# Shaping a nanobody against SdhE

A phenylalanine in a helix of the target, the FAD assembly factor SdhE from Alcanivoracaceae, offers the starting nanobody both a surface to lean on and a backbone hydrogen bond. All structures and binding changes here come from computer prediction, with none measured in a laboratory.

Target sequence: MSLADLKRRYRWQCRRGASEVEVVLYGYLDHHFEQDSEANRALFPKLLECADVDMLEWFTARSEPQDLELRAYVRHILGLVSTPS

Starting nanobody: QVQLVESGGGVVQPGRSLRLSCAASGSISSILLIGWYRQAPGKQRELVASIIIGNGETNYADSVKGRFTISRDNSKNTMYLQMNSLKPEDTAVYYCYASLLIRNSDGLNVLTSYWGQGTQVTVSS

A model of the two together, with the target as the first chain:
């Protein structure tokens, strides 16, 4: 499966009905996912399995992921999305 | 810093239309997400419609799908909510909001929302 095909599949999974979560997920997926490392790209489906309420807390800094790898990935994503591309 | 100013609220009969406007100023190039919430008396504030600036993806509350349309005029830094086929249940204060990532004092990017003062929409006969 090509990277473009995988990106299209994940894009459907970014549709959550929670706009604040979606803006971050779409921002990363649409503009940064393909250029990211293979290791980071492998974490995206793990992030997509998380609850919207948890992700909203993480993106607004009300809490952080317990998993240290996911915590670093969330910080990485937020750094990327805030930069216009 | 983003400042948001709503206009277009009023009193209308059921079945009629209104168009709300939200003018944005300040750090508007940094806005990632903009939209409308509403709050009816005794209820929690709820999402009505939103648009992601970078890709144009929209979200609508189920209760307004097919009746309300969010749109933007980039040349005027203004967002609109076209509200058709209004119902008494649409009576609420409508708030414009915008979200962007703000770097906090710890160097972390945080999704942060700014709100307008609100505009009253009343739908009654």
């Amino acid at each position: 499966m090509s990277l473009a095909d995988l990106k299209r599949r994940y894009r459907w999974q970014c549709r959550r009905g929670a706009s604040e979560v979606e803006v971050v997920l779409y921002g990363y997926l649409d503009h940064h996912f393909e250029q990211d490392s293979e290791a980071n790209r492998a974490l995206f489906p793990k992030l997509l399995e998380c609850a919207d309420v948890d992700m909203l807390e993480w993106f607004t800094a009300r809490s952080e992921p317990q998993d240290l790898e996911l915590r670093a990935y969330v910080r990485h994503i937020l750094g990327l999305v805030s930069t216009p591309s | 810093q983003v400042q948001l100013v709503e206009s277009g609220g009023g009193v209308v009969q059921p079945g009629r239309s209104l168009r709300l406007s939200c003018a944005a100023s300040g750090s508007i190039s940094s806005i990632l997400l903009i939209g409308w919430y509403r709050q009816a008396p005794g209820k929690q504030r709820e999402l009505v419609a939103s648009i992601i600036i970078g890709n144009g993806e929209t979200n609508y509350a189920d209760s307004v799908k097919g009746r309300f349309t969010i749109s933007r005029d980039n040349s005027k830094n203004t967002m609109y909510l076209q509200m058709n086929s209004l119902k008494p249940e649409d009576t609420a204060v409508y708030y414009c909001y915008a979200s962007l990532l703000i770097r906090n004092s710890d160097g972390l990017n945080v999704l942060t929302s700014y709100w307008g003062q609100g505009t009253q929409v009343t739908v009654s006969s």

Numbering runs sequentially along each chain. Mutations are always in the nanobody, whose binding loops are CDR1, CDR2 and CDR3, and each design builds on the best design so far.

## Ser50→Thr

Ser50 in CDR2 hydrogen-bonds to the target's Ser19. What does an added methyl group do?

Predicted binding is stronger, and Thr50 is kept. It preserves the bond and also rests against Ser19, while the binder's Tyr97 gains a hydrogen bond to the target's Glu20. The snugger fit may help.

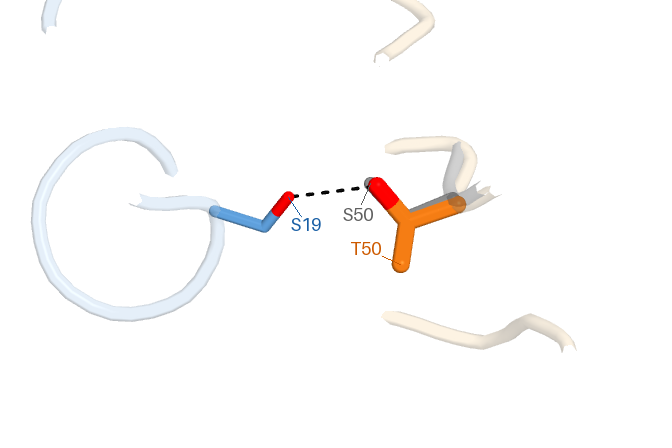
Ser50→Thr beside Ser19, with the old side chain gray, the new one orange and target residues blue. Each close-up shows one of several predicted models, with close polar atoms joined by dashes; only those that persist from model to model count as bonds in the text.

## Ser29→Gly, Leu33→Phe and Leu101→Lys

In CDR1, Ser29 grazes the target's Thr83, and Leu33 meets its Ser19, Glu20 and Val23. Leu101 in CDR3 covers target residues Leu78, Val81 and Ser82. How does changing all three fare?

The predicted loss is large, and no reliable binding arrangement emerges. Phenylalanine may crowd its site, or lysine may bring charge to a greasy patch, but neither is tested alone.

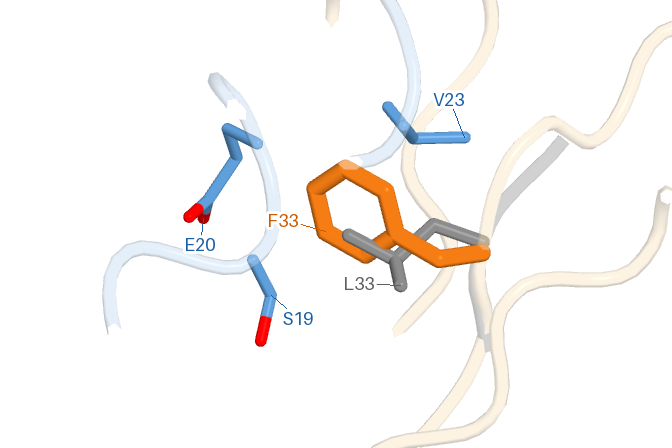
Leu33→Phe overlaid on the earlier pose, with target Ser19, Glu20 and Val23.

## Gly54→Ile

Gly54 in CDR2 has no lasting contact with the target. What happens when it gains a side chain?

The mutation is predicted to be very damaging, leaving the binder's placement uncertain. Contacts do not explain this, though the loop may need glycine's backbone freedom.

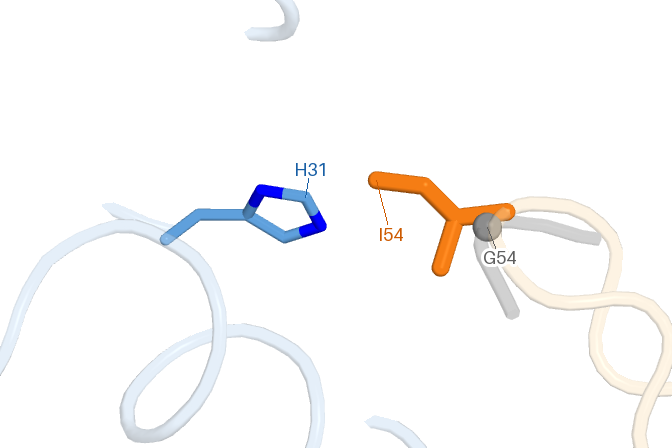
Gly54→Ile with target His31.

## Ser30→Ala, Leu101→Ile and Leu111→Ile

Ser30 in CDR1 brushes the target's Thr83, and Leu101 covers its Leu78, Val81 and Ser82. Leu111 in CDR3 touches target Glu20 and Phe59, bonding backbone to backbone with the latter. What do these conservative swaps do?

They are predicted to destabilize the complex severely, and the model finds no convincing placement. Isoleucine branches nearer the backbone than leucine and may fit poorly, but this design cannot separate the mutations.

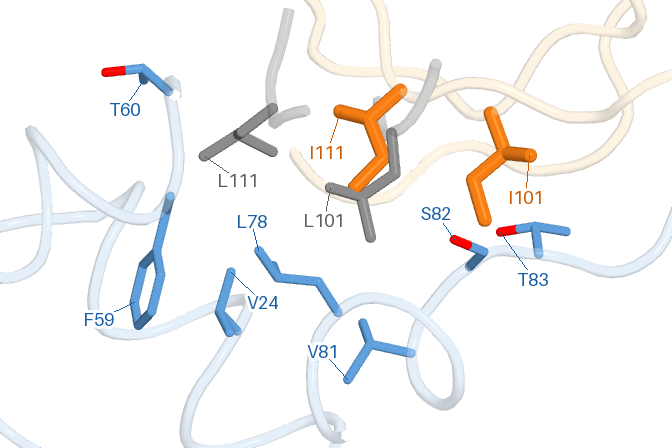
Leu111→Ile and Leu101→Ile overlaid on the earlier pose, with target Phe59, Leu78 and Val81.

## Ile52→Val

Ile52 in CDR2 lies across Glu22, Val23 and Tyr26 on a target helix. How does a shorter side chain fare?

Predicted binding is far weaker. Val52 reaches only Val23, suggesting that isoleucine's extra carbon is needed to fill this spot.

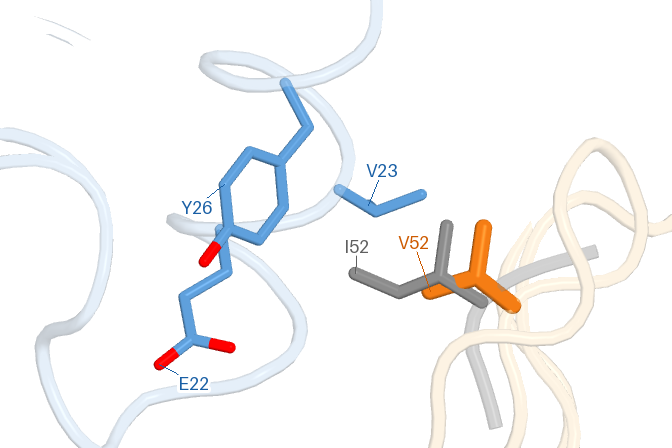
Ile52→Val with target Glu22, Val23 and Tyr26.

## Leu111→Ile

Leu111 sits against the target's Glu20 and bonds to the backbone of its Phe59. What does isoleucine do on its own?

It brings a large predicted loss, with no dependable pose. This mutation could therefore account for the earlier triple's result, perhaps because its branching disturbs the backbone pairing.

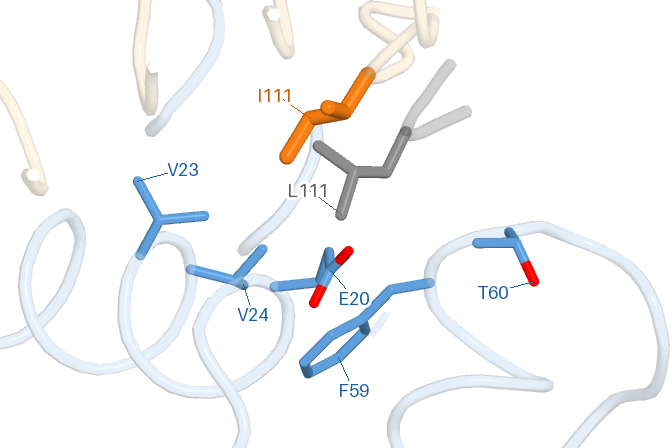
Leu111→Ile overlaid on the earlier pose, with target Glu20, Val23 and Phe59.

## Glu57→Leu

Glu57 in CDR2 forms a salt bridge with the target's Arg15 and leans on its Tyr26. What follows from removing the charge?

The mutation is predicted to be advantageous and is carried forward. Leu57 gives up the bridge but stays against Tyr26. A nonpolar chain probably suits the ring better, and salt bridges exposed to water often contribute little.

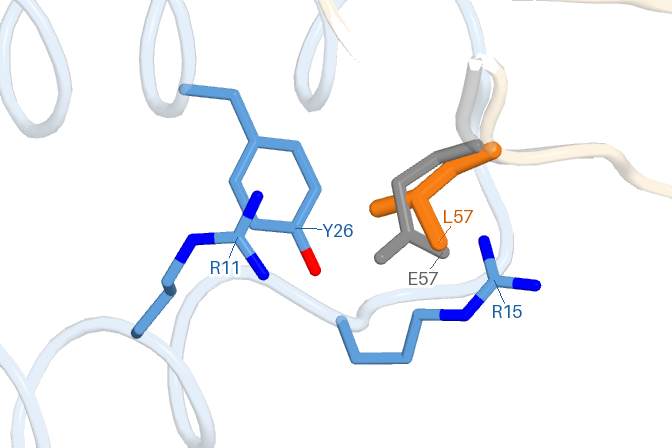
Glu57→Leu with target Arg11, Arg15 and Tyr26.

## Gly54→Ile

Gly54 still makes no steady target contact. How does isoleucine fare with Leu57 nearby?

It is again predicted to diminish binding sharply. The binder shifts, placing Ile54 against target Glu20, Phe59 and Thr60, while its Leu101 and Asn109 lose the target's Ser82. The original arrangement seems unable to accommodate isoleucine here.

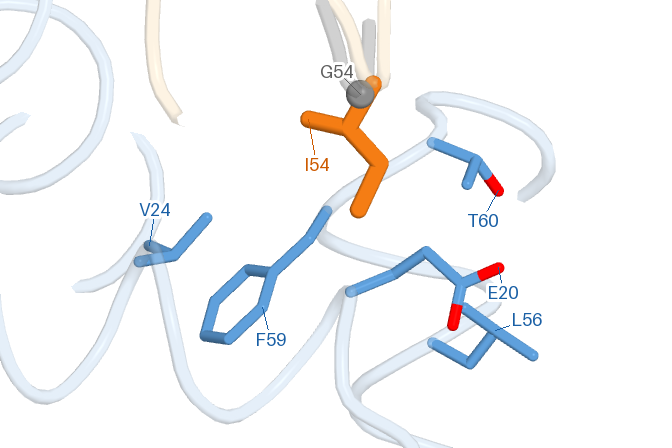
Gly54→Ile with the old binder overlaid on the new pose, beside target Glu20, Phe59 and Thr60.

## Leu57→Trp, Asn109→Phe and Val110→Gln

Leu57 rests on the target's Tyr26. In CDR3, Asn109 touches target Leu78 and hydrogen-bonds to Ser82, while Val110 meets target Thr60 and Ala61. What do larger residues do?

Predicted binding falls steeply, and the binder docks differently. Trp57 now meets target Arg75, Phe109 meets Ser19 and Glu20, and Gln110 skims Val23. Their combined bulk may be incompatible with the original fit.

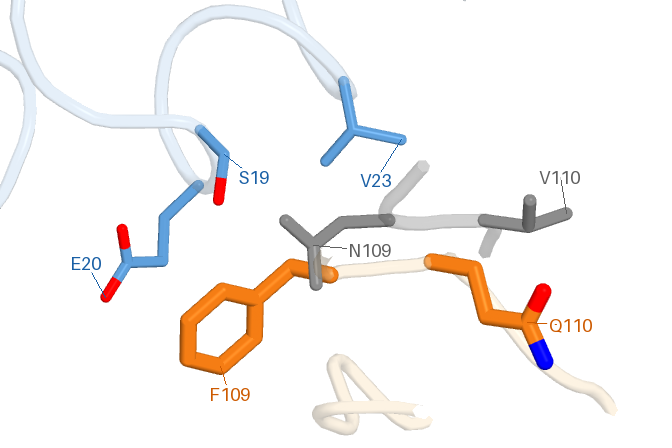
Asn109→Phe and Val110→Gln with the old binder overlaid on the new pose, beside target Ser19, Glu20 and Val23.

## Val110→Gly

Val110 sits against the target's Thr60 and Ala61, at a helix end. What does removing its side chain do?

The result is a predicted loss. Gly110 only brushes that surface. The binder's Asn109 loses target Ser82, and its Leu111 trades side-chain contact with target Phe59 for Val24. Valine probably both fills space and steadies CDR3.

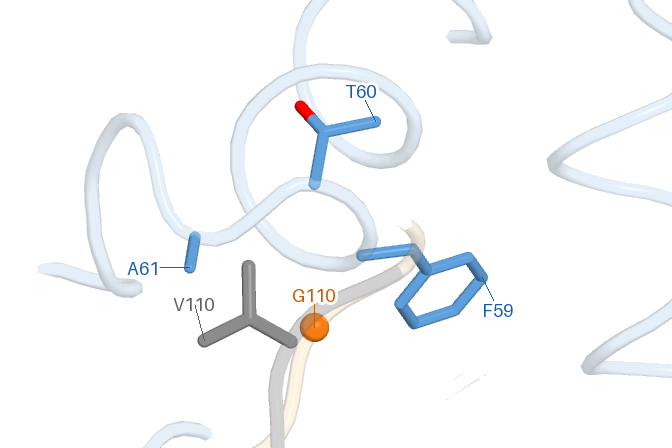
Val110→Gly with target Phe59, Thr60 and Ala61.

## Ile52→Arg

Ile52 spans the target's Glu22, Val23 and Tyr26. How does a long, positive side chain fare?

It is predicted to destabilize the complex greatly. Arg52 keeps only Tyr26 and forms no salt bridge with Glu22. The binder's Leu57 loses target Tyr26 and its Asn59 loses the bond to Glu22, despite new contacts from binder Leu32 and Leu108. As with valine, isoleucine's close fit seems to be missing.

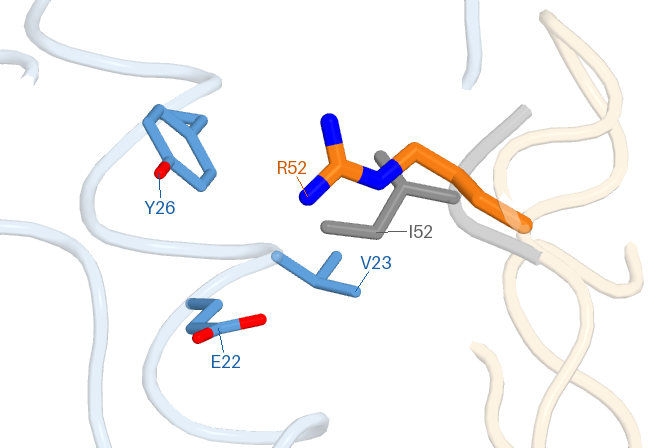
Ile52→Arg with target Glu22, Val23 and Tyr26.

## Ser30→Lys, Tyr97→Thr and Leu101→Met

Ser30 now has no regular target contact. Tyr97 in CDR3 hydrogen-bonds to the target's Glu20, and Leu101 covers its Leu78, Val81 and Ser82. What does this combination do?

It is predicted to boost binding, and all three mutations stay. Met101 keeps leucine's partners, Thr97 lets go of Glu20, and Lys30 skims the target loop from Ser82 to Pro84. The binder's Leu32 gains target Thr83 and Pro84, and its Ile53 gains Pro84. Better coverage of that loop may outweigh the losses, which include Asn109's bond to target Ser82, but no single mutation can be credited.

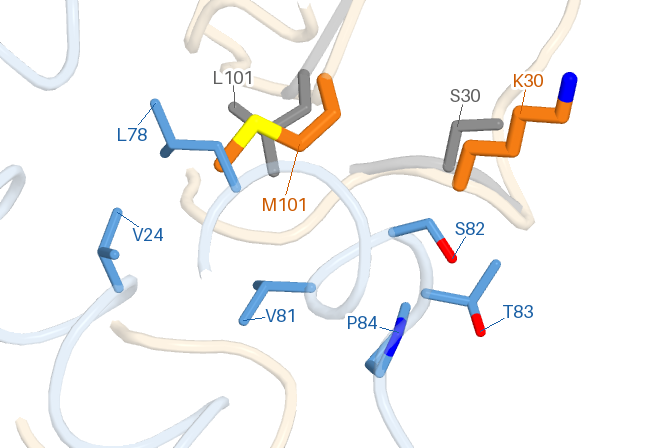
Leu101→Met and Ser30→Lys with target Leu78, Val81, Ser82 and Pro84.

## Thr50→Ser

Thr50 both bonds to and presses against the target's Ser19. What does restoring serine do now?

Predicted binding is about the same, so Thr50 remains. Serine keeps the hydrogen bond, suggesting that the methyl's earlier benefit depends on the rest of the binder.

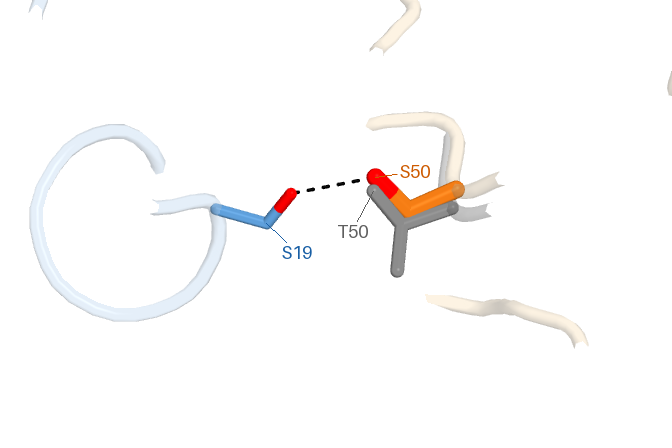
Thr50→Ser with target Ser19.

## Lys30→Arg

Lys30 lightly touches the target's Ser82, Thr83 and Pro84. What does another positive residue do?

The swap is predicted to be tolerated without gain, and Lys30 stays. Arg30 grazes Ser82 and Pro84, and such glancing contact probably discriminates little between the two.

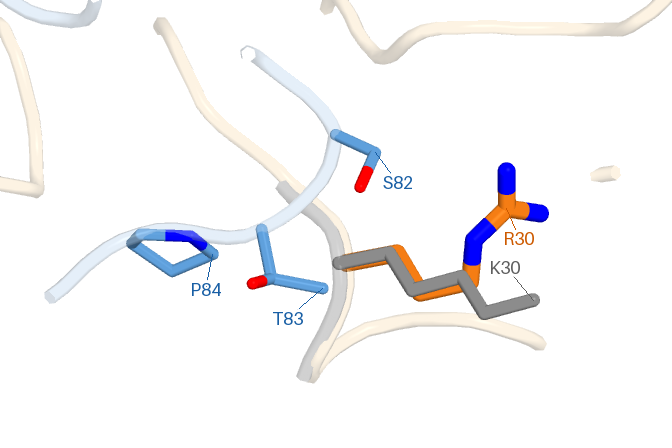
Lys30→Arg with target Ser82, Thr83 and Pro84.

## Leu57→Asp, Asn59→Ser and Leu111→Tyr

Leu57 leans on the target's Tyr26. The binder's Asn59, in CDR2, hydrogen-bonds to target Arg15, Ser19 and Glu22 and touches Gly17. Leu111 meets target Glu20 and the Phe59 backbone. How do these replacements fare?

They are predicted to be severely damaging, with no trustworthy arrangement. Charge beside the ring, a shorter reach for hydrogen bonds or crowding by tyrosine could each contribute.

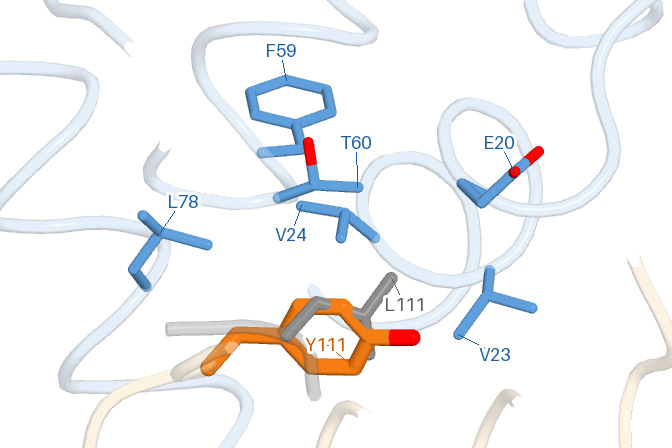
Leu111→Tyr with target Glu20, Val23 and Phe59.

## Leu108→Val

Leu108 in CDR3 lies against the target's Arg75. What does shortening it do?

Predicted binding hardly changes, and Leu108 is retained. Val108 still reaches Arg75. The binder's Asn109 gains a bond to the backbone of target Leu78, while its Thr58 loses one to target Arg15, changes that may offset each other.

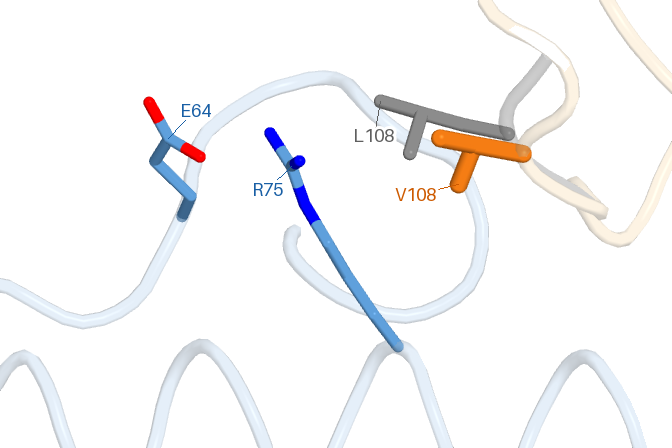
Leu108→Val with target Glu64 and Arg75.

## Leu32→Asn

Leu32 in CDR1 rests against the target's Thr83 and Pro84. What does a polar residue of similar size do?

Predicted binding is much weaker. Asn32 keeps Pro84 and bonds to the target's Ser82 backbone, but loses Thr83, while the binder's Met101 and Asn109 leave target Leu78. The new bond apparently cannot replace the nonpolar contact.

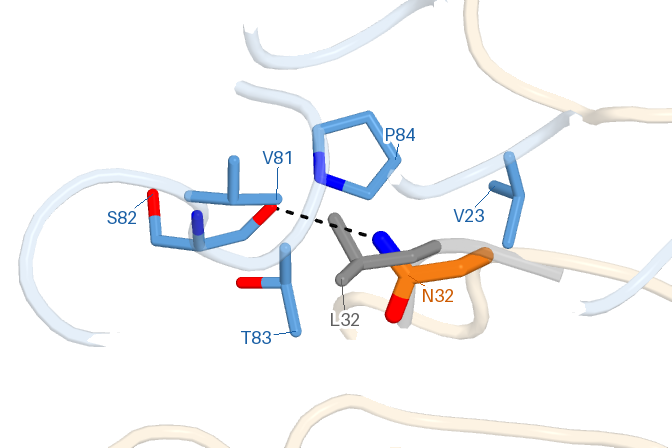
Leu32→Asn with target Ser82, Thr83 and Pro84.

## What the predictions favor

The best design carries Ser30→Lys, Ser50→Thr, Glu57→Leu, Tyr97→Thr and Leu101→Met. Its modelled interface is confident, and its predicted binding is far stronger than the starting nanobody's.

Final nanobody: QVQLVESGGGVVQPGRSLRLSCAASGSISKILLIGWYRQAPGKQRELVATIIIGNGLTNYADSVKGRFTISRDNSKNTMYLQMNSLKPEDTAVYYCTASLMIRNSDGLNVLTSYWGQGTQVTVSS

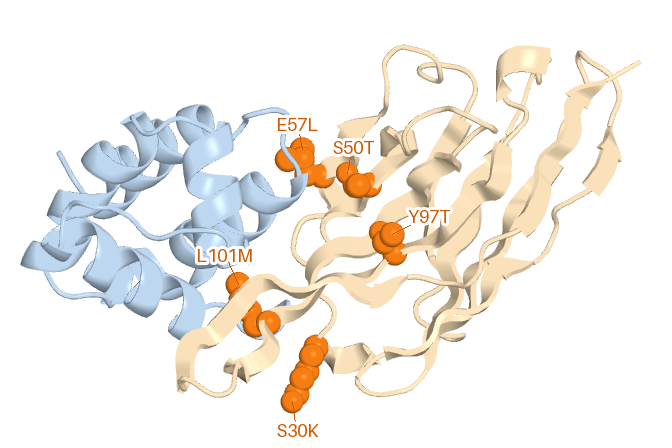
The final complex, with the target pale blue, the binder pale orange and side chains that differ from the start as orange spheres.

The predictions favor well-fitted nonpolar side chains across this site. Along one target helix, binder Leu33 meets Ser19 and Glu20, Ile52 covers Glu22 and Val23, and Leu57 lies against Tyr26. Beside them, a small hydroxyl-bearing residue at binder position 50 bonds to target Ser19, and binder Asn59 bonds to target Arg15, Ser19 and Glu22.

In CDR3, Leu111 pairs with the backbone of target Phe59, and Val110 covers target Thr60 and Ala61. Near the target's C terminus, binder Met101 covers Leu78, Val81 and Ser82, while binder Leu32 and Ile53 meet Pro84.

Binder positions 30 and 108 accept the conservative swaps tried. The predictions argue against shortening or charging Ile52, putting isoleucine at 54 or 111, stripping Val110 of its side chain, or making Leu32 polar.